A tyrosine on a strand of 7,8-dihydroneopterin aldolase from Bacillota is the landmark of the site considered here. The site also takes in a helix bearing a glutamate, a lysine and a leucine, and a loop rich in nonpolar residues. A 66-residue minibinder lays two helices across this surface. All structures and shifts in binding described here come from a model's assessment of predicted interfaces, and none is measured.

Target sequence: MCIMAGPDIIHLRGLDFYAFHGVLPEEHKLGQRFIVDLDLYLDLRKAGSSDEVKDTVNYGDVYLTVKECAEGDPVNLLERLAERIAQTVLERFACSEVRVEVHKAQAPVPGIFRDIAVEIRRGNDEIRSGKDEIRRKKEQ

Starting binder: GLRERIRRDYLRIMAELIKAVVRELREIEAKGEGAEARRQAKRAGRRYNRAMRREFANFERKMAAA

The predicted pose of the binder on its target:
């Protein structure tokens, strides 16, 4: 009997980067810390049985990919940075969905806040389903 | 009240830190452009961000005690 809930998750939490994103000129010059949290949704059963790295997503490579995105060319919006991370991870790694949070706690604005963050979720469930259908048609 | 004064003091400290780092950035830029200026601006940014984090922690501690 299978009592499986939804897909398993790989968590990457508290990825800390110093970067120059933002709309303010001083943000582009001075920089600030950006914290990224990332959830990768995929089936981990095969890797759990095989003990083979090829059967999972290598979180070390994911970290380096996120670092490349976060430390790359500056963008203006947290939404844009989160989208860059989500799309790049979905392009390079075999996961059905990704959740990305980007945190900007030290923005140079006069206000009282503990954190400013955006959270997005992006998936390729349609693409995964479409890939299966396309593969079947090509094989016929 | 005490909590309102703590909030106002924190906002004042933030404004002064922002003003100071912007002034420092202006001074760096007045000396020239290039890799050294960018390194100096990054160092100033790191100091400023660390100071802001410290002051927010102080603010939270004071609010918890108030």
């Amino acid at each position: 009997m299978c009592i499986m809930a939804g897909p398993d998750i790989i968590h990457l939490r508290g990825l800390d980067f110093y970067a120059f994103h933002g709309v303010l000129p001083e943000e582009h010059k001075l920089g600030q810390r950006f914290i990224v949290d990332l959830d990768l949704y995929l089936d981990l059963r095969k890797a759990g049985s095989s003990d083979e790295v090829k059967d999972t997503v290598n979180y070390g490579d994911v970290y380096l990919t996120v670092k490349e995105c976060a430390e790359g060319d500056p963008v203006n919006l947290l939404e844009r940075l989160a989208e860059r991370i989500a799309q790049t991870v979905l392009e390079r790694f075999a996961c059905s969905e990704v959740r990305v949070e980007v945190h900007k706690a030290q923005a140079p604005v006069p206000g009282i806040f503990r954190d400013i963050a955006v959270e997005i979720r992006r998936g390729n469930d349609e693409i995964r389903s479409g890939k299966d259908e396309i593969r079947r048609k090509k094989e016929q | 009240g005490l909590r309102e004064r703590i909030r106002r003091d924190y906002l004042r400290i933030m404004a002064e830190l922002i003003k100071a780092v912007v002034r420092e950035l202006r001074e760096i830029e007045a000396k020239g452009e290039g890799a050294e200026a960018r390194r100096q601006a990054k160092r100033a940014g790191r100091r400023y961000n660390r100071a802001m984090r410290r002051e927010f922690a102080n603010f939270e501690r004071k609010m918890a005690a108030a």

At the start, the binder's first helix runs from target Ile112 in the loop to target Glu26, Lys29 and Leu30. Its second helix stretches from the landmark, target Tyr18, to target Phe113 and Arg114. Each round changes the running best, which is initially this starting binder.

## Round 1: position 45

Arginine in place of Gly45, on the binder's second helix, underperforms in silico by a wide margin. The glycine only grazes target Tyr18 and Leu30, and the variant has no reliably predicted pose. Glycine lets a helix approach a surface closely, so a long, charged side chain probably finds no room here.

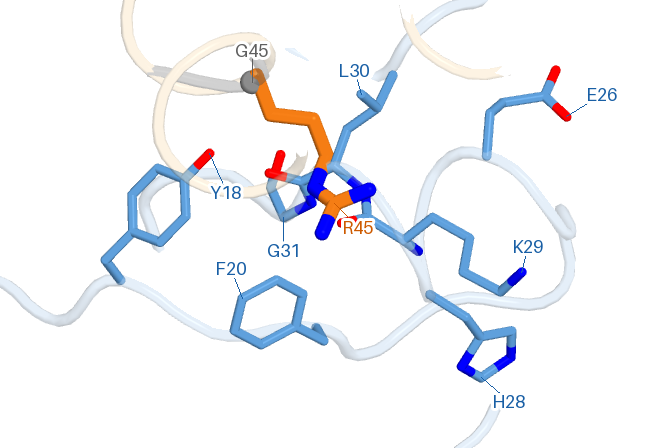
Arginine in place of Gly45, laid onto the earlier pose near target Tyr18 and Leu30, with the old residue gray, the new one orange and the target's residues blue. Dashes in these pictures mark polar contacts in a single prediction; the text counts only contacts that most of the models share.

## Round 2: positions 41 and 56

With leucine in place of Ala41 and histidine in place of Phe56, the binder heavily underperforms the start. On the second helix, Ala41 lightly touches target Lys29 and Leu30, while Phe56 rests against target Phe113 and Arg114. The variant cannot be placed with confidence. Crowding at 41 or a more polar ring at 56 could be responsible.

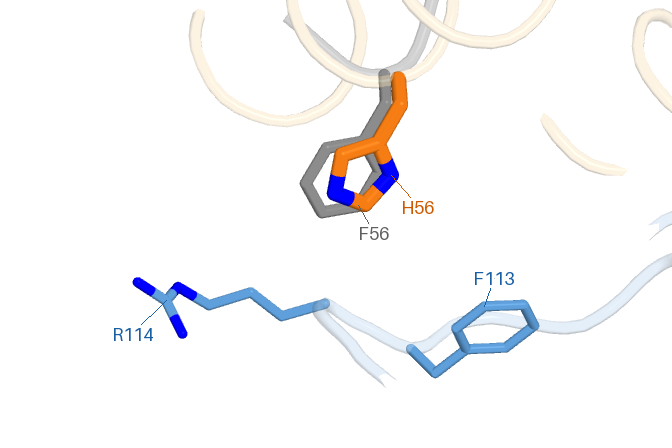
Histidine in place of Phe56, with target Phe113 and Arg114.

## Round 3: position 56

Aspartate in place of Phe56 underperforms severely, again leaving no dependable pose. An acid might seem a natural partner for target Arg114, but aspartate is short and costly to strip of water. It probably cannot replace the ring's packing against that arginine and target Phe113.

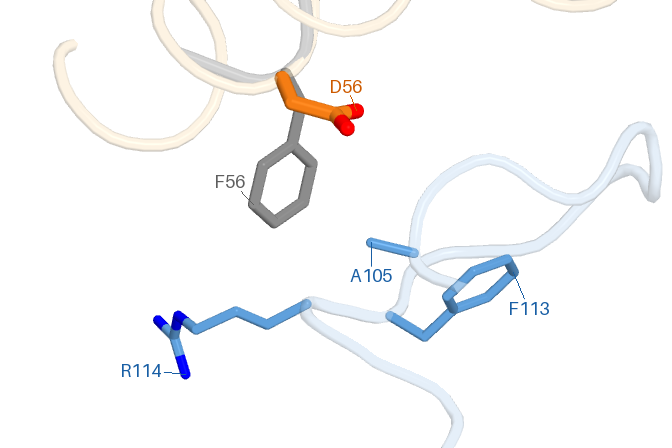
Aspartate in place of Phe56, laid onto the earlier pose beside target Ala105, Phe113 and Arg114.

## Round 4: position 46

Methionine in place of Arg46 outperforms the start in silico and becomes the running best. Both residues lie against target Tyr18 and make a backbone hydrogen bond to it, while binder Asn49 loses its own bond to that tyrosine. These contacts do not explain the gain, though a flexible, uncharged side chain is a reasonable neighbor for an aromatic ring.

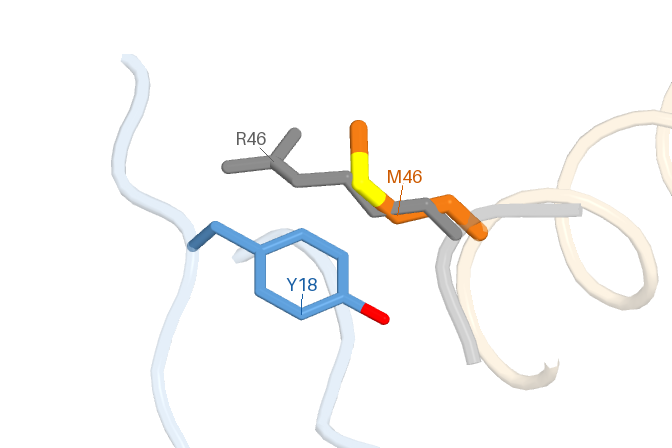
Methionine in place of Arg46, with target Tyr18.

## Round 5: positions 41 and 53

Valine in place of Ala41, together with leucine in place of Arg53, underperforms the running best by far. Binder Arg53 leans on target Gln106 and sits near the like-charged target Arg33. Leucine should remove that repulsion, yet no trustworthy pose emerges. Both variants that enlarge Ala41 fare this way, suggesting limited space beside target Lys29 and Leu30, although neither tests it alone.

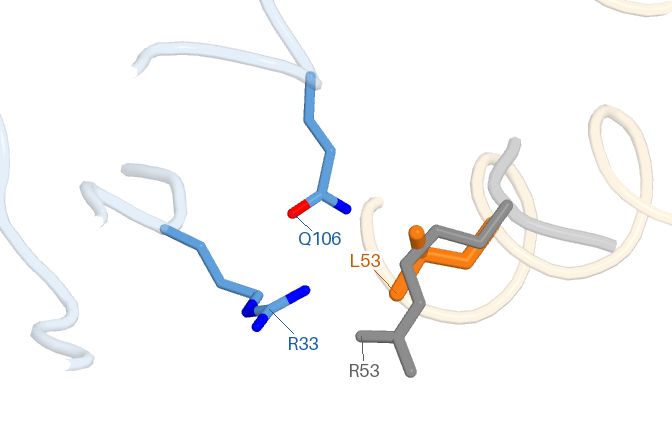
Leucine in place of Arg53, with target Arg33 and Gln106.

## Round 6: position 52

Lysine in place of Met52 outperforms the running best and is carried forward with Met46. The methionine, on the second helix, has no lasting contact with the target. Lysine hydrogen-bonds to the backbone of target Ala105 and lies along target Gln106 and Phe113. A long chain ending in a hydrogen-bond donor seems well suited to reaching this loop.

Nearby, binder Gly45 gains a backbone bond to target Tyr18, and binder Asn49 trades its backbone bond to target Gln106 for a bond to the backbone of target Arg33.

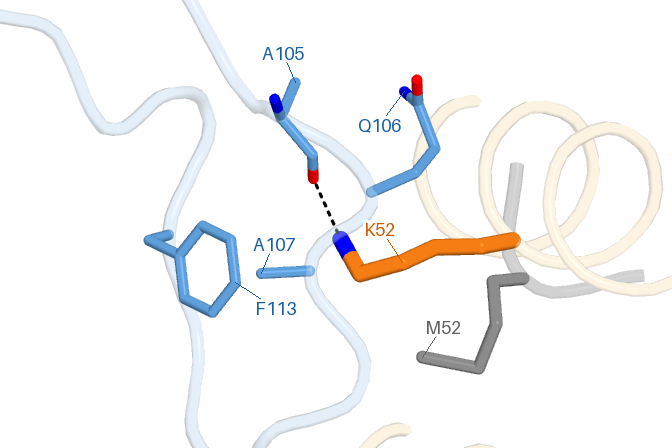
Lysine in place of Met52, with target Ala105, Gln106 and Phe113.

## Round 7: positions 18 and 53

Combining tryptophan in place of Ile18 with glutamate in place of Arg53 gives a design that greatly outperforms the running best in silico. Both changes are kept. On the first helix, isoleucine touches target Pro108 and Val109, whereas the broad tryptophan ring spans target Leu24, Glu26 and Pro108. Glutamate hardly contacts target Arg33, but it removes a positive charge from beside it. Wider packing and reduced repulsion may both contribute.

Hydrogen bonds shift too. Binder Asn49 switches from the backbone of target Arg33 to that of Gly31, binder Lys52 bonds to the backbone of target Gln106 instead of packing against the residue, and binder Gly45 loses its bond to target Tyr18.

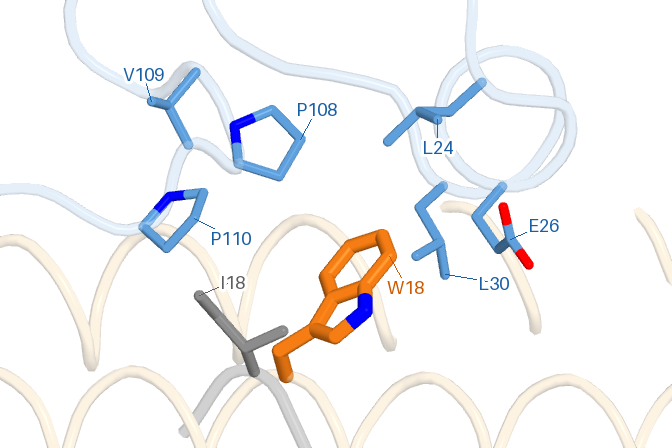
Tryptophan in place of binder Ile18, with target Leu24, Glu26 and Pro108.

## Round 8: positions 26 and 46

Asparagine in place of Arg26 and valine in place of Met46 leave performance about level, and neither is adopted. Binder Arg26 forms a salt bridge with target Glu26 that asparagine gives up. Valine preserves methionine's packing and backbone bond with target Tyr18. Unless the two effects cancel, the bridge is dispensable and position 46 accepts a smaller nonpolar residue.

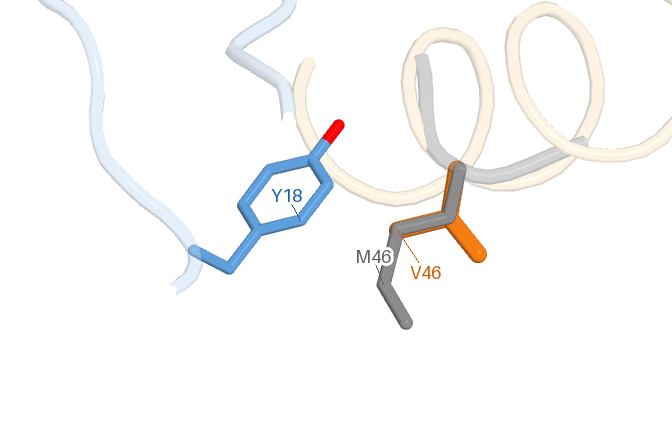
Valine in place of Met46, with target Tyr18.

## Round 9: positions 7 and 49

A variant with valine in place of Arg7 and phenylalanine in place of Asn49 underperforms. Asn49 hydrogen-bonds to target Tyr18 and the backbone of target Gly31, while phenylalanine offers only packing, against target Tyr18 and Gln106. Valine still meets target Ile112, but binder Leu11 no longer does. The missing hydrogen bonds are a plausible cause, apparently not offset by new contacts from binder Trp18 to target Leu30 and binder Lys52 to target Ala107.

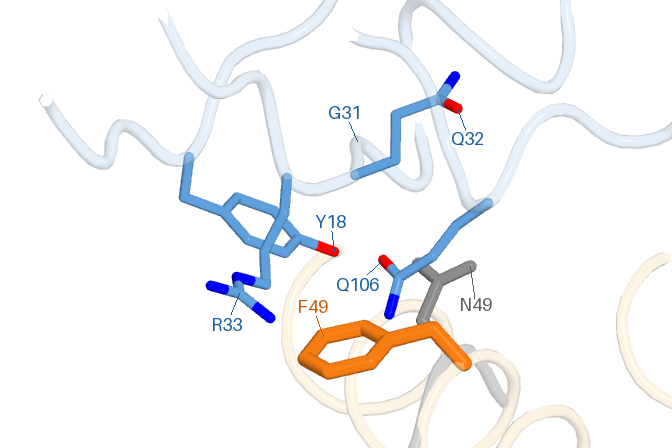
Phenylalanine in place of Asn49, with target Tyr18, Gly31 and Gln106.

## Round 10: position 46

Proline in place of Met46 underperforms in silico. It still touches target Tyr18, but the backbone hydrogen bond shared by arginine, methionine and valine disappears, and binder Lys42 loses its packing on the tyrosine. Proline lacks an amide hydrogen and tends to bend helices, so it probably disturbs the local backbone.

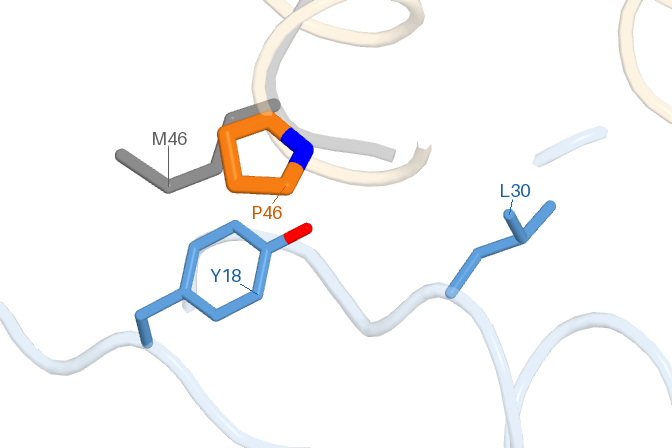
Proline in place of Met46, with target Tyr18 and Leu30.

## Round 11: positions 25 and 26

Phenylalanine in place of Leu25, paired with glutamine in place of Arg26, underperforms the running best. The ring meets the same target residues as leucine, namely Glu26, Lys29 and Leu30, while glutamine drops the salt bridge to target Glu26. Since losing that bridge is tolerated in round 8, a poorer fit of the rigid ring is the likelier explanation.

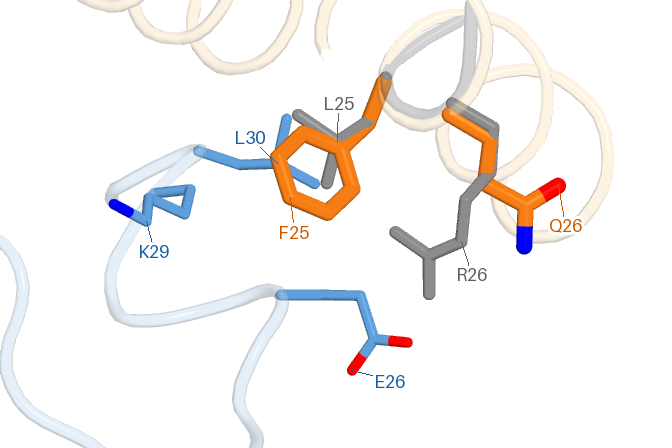
Phenylalanine in place of Leu25 and glutamine in place of Arg26, with target Glu26, Lys29 and Leu30.

## Round 12: position 29

Aspartate in place of binder Glu29 makes no appreciable difference, so the running best stands. Glutamate only brushes target Lys29 in this design, and aspartate forms a salt bridge with it. Water competes for exposed charges, which may be why the added pairing brings no predicted benefit.

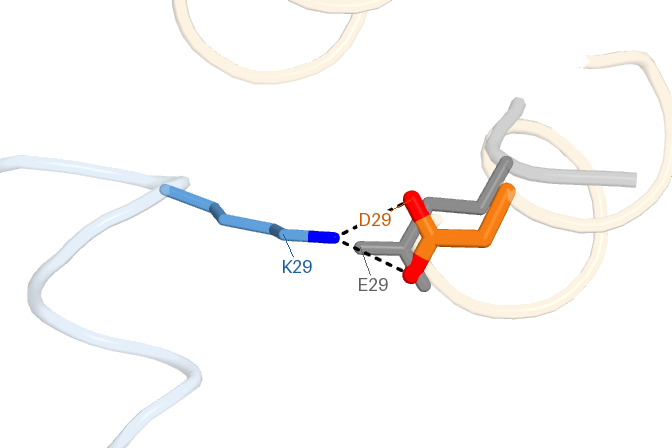
Aspartate in place of binder Glu29, with target Lys29.

## Round 13: positions 18 and 52

With valine in place of both Trp18 and Lys52, the binder underperforms by a large margin. Neither valine keeps a steady hold on the target. The tryptophan's packing across target Leu24, Glu26 and Pro108 vanishes, as does the lysine's bond to the backbone of target Gln106. Reach appears to matter, although the loss cannot be divided between the two positions.

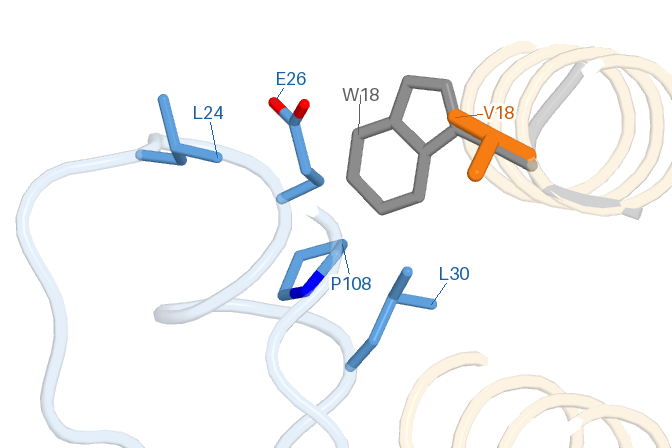
Valine in place of binder Trp18, with target Leu24, Glu26 and Pro108.

## Round 14: position 60

Tyrosine in place of Glu60 roughly ties with the running best and is not kept. Near the end of the second helix, glutamate's salt bridge with target Arg114 gives way to packing against the same residue. Arginine can partner both acids and aromatic rings, so one interaction may stand in for the other.

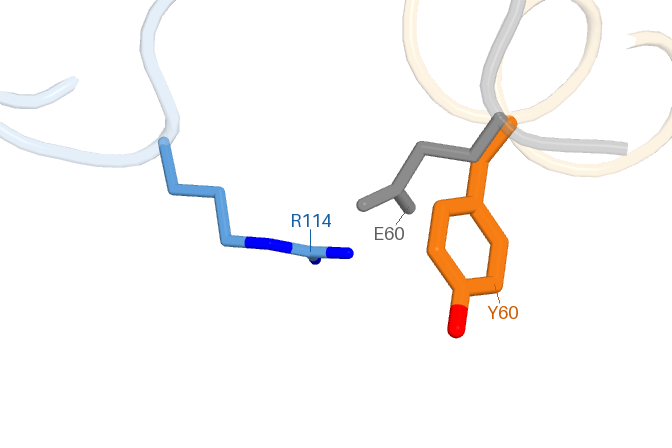
Tyrosine in place of Glu60, with target Arg114.

## Round 15: positions 7 and 25

Leucine in place of Arg7 and valine in place of Leu25 together underperform sharply. Position 7 stays against target Ile112, though binder Leu11 loses that contact, as in round 9. The shorter valine retains target Lys29 and Leu30 but misses Glu26, and binder Glu29 settles against target Lys29. Thinner packing toward either end of the first helix could account for the drop.

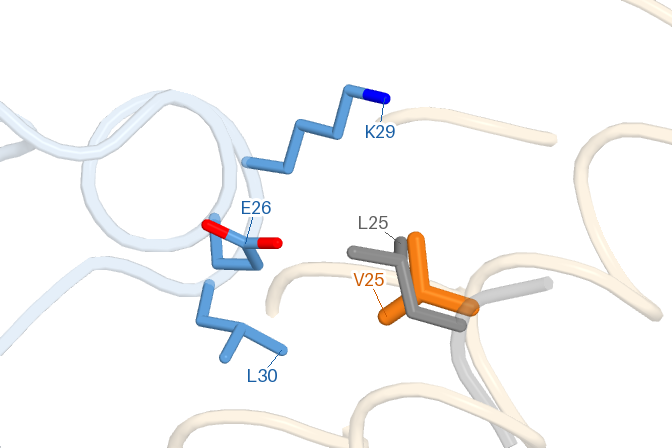
Valine in place of Leu25, with target Glu26, Lys29 and Leu30.

## Round 16: positions 53 and 59

A design carrying proline in place of Glu53 and asparagine in place of Phe59 strongly underperforms in silico. Position 53 makes little contact either way, but proline may distort the second helix. Phe59 covers target Ile112, which the small, polar asparagine scarcely reaches. Among other shifts, binder Trp18 moves from target Leu24 to Leu30. Either change could be costly.

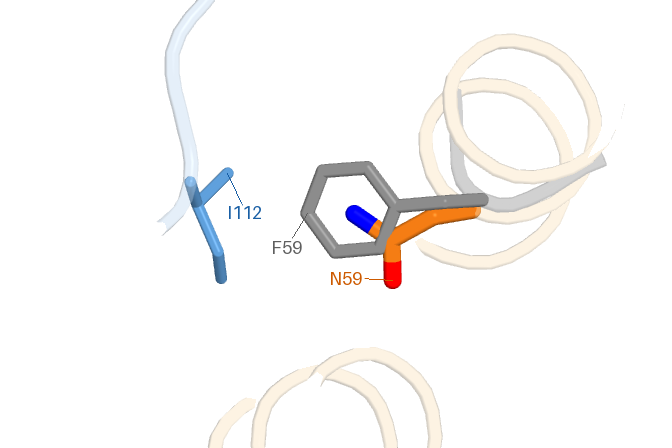
Asparagine in place of Phe59, with target Ile112.

## Round 17: position 48

Phenylalanine in place of Tyr48 performs on a par with the running best, which stays unchanged. The tyrosine only skims target Pro108, and phenylalanine makes no persistent contact. The hydroxyl therefore seems to contribute little.

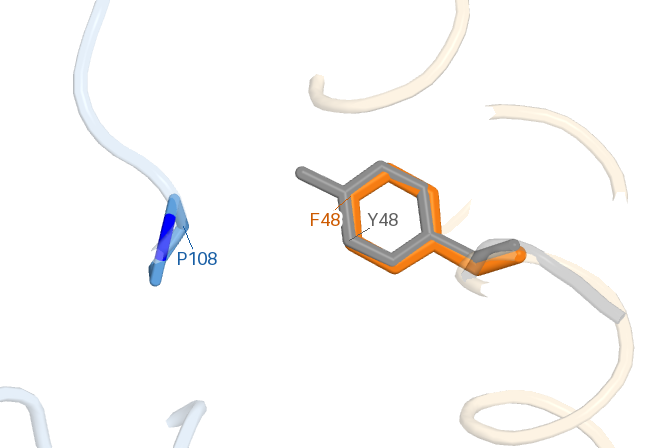
Phenylalanine in place of Tyr48, with target Pro108.

## The overall best

The design from round 7 ranks best and far outperforms the start in silico. It carries tryptophan in place of Ile18, methionine in place of Arg46, lysine in place of Met52 and glutamate in place of Arg53.

Final binder: GLRERIRRDYLRIMAELWKAVVRELREIEAKGEGAEARRQAKRAGMRYNRAKEREFANFERKMAAA

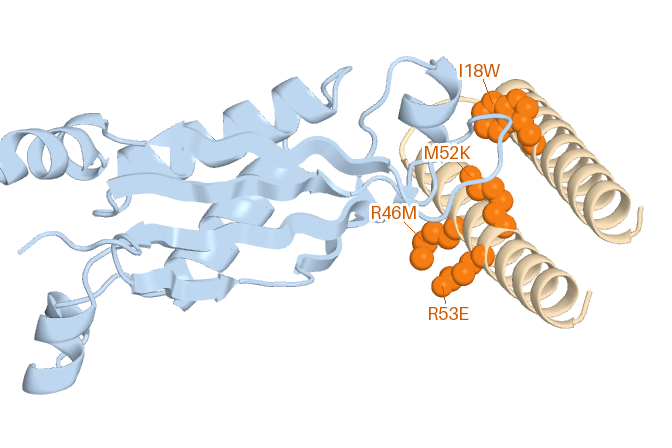
The final complex, with the target pale blue, the binder pale orange and the side chains that differ from the start as orange spheres.

## What this target wants

Around target Tyr18, the predictions favor a close, undistorted helix, with glycine at binder position 45, a nonpolar residue such as methionine or valine at 46, and a hydrogen-bonding asparagine at 49. Along the target's loop, they favor lysine at 52 to reach the backbone, phenylalanine at 56 against target Phe113 and Arg114, and binder Arg7, Tyr10, Leu11 and Phe59 around target Ile112.

Paired changes point, less certainly, to a broad aromatic residue at binder position 18, leucine at 25, alanine at 41 and no positive charge at 53. The support for positions 7, 49 and 59 also comes from pairs, and positions 10 and 11 are never varied. Binder positions 26, 29, 48 and 60 appear more forgiving, and adding or replacing a peripheral salt bridge changes little.

The predictions argue against proline in the second helix, bulk where that helix approaches the target most closely, and short or polar replacements for the rings that carry the packing.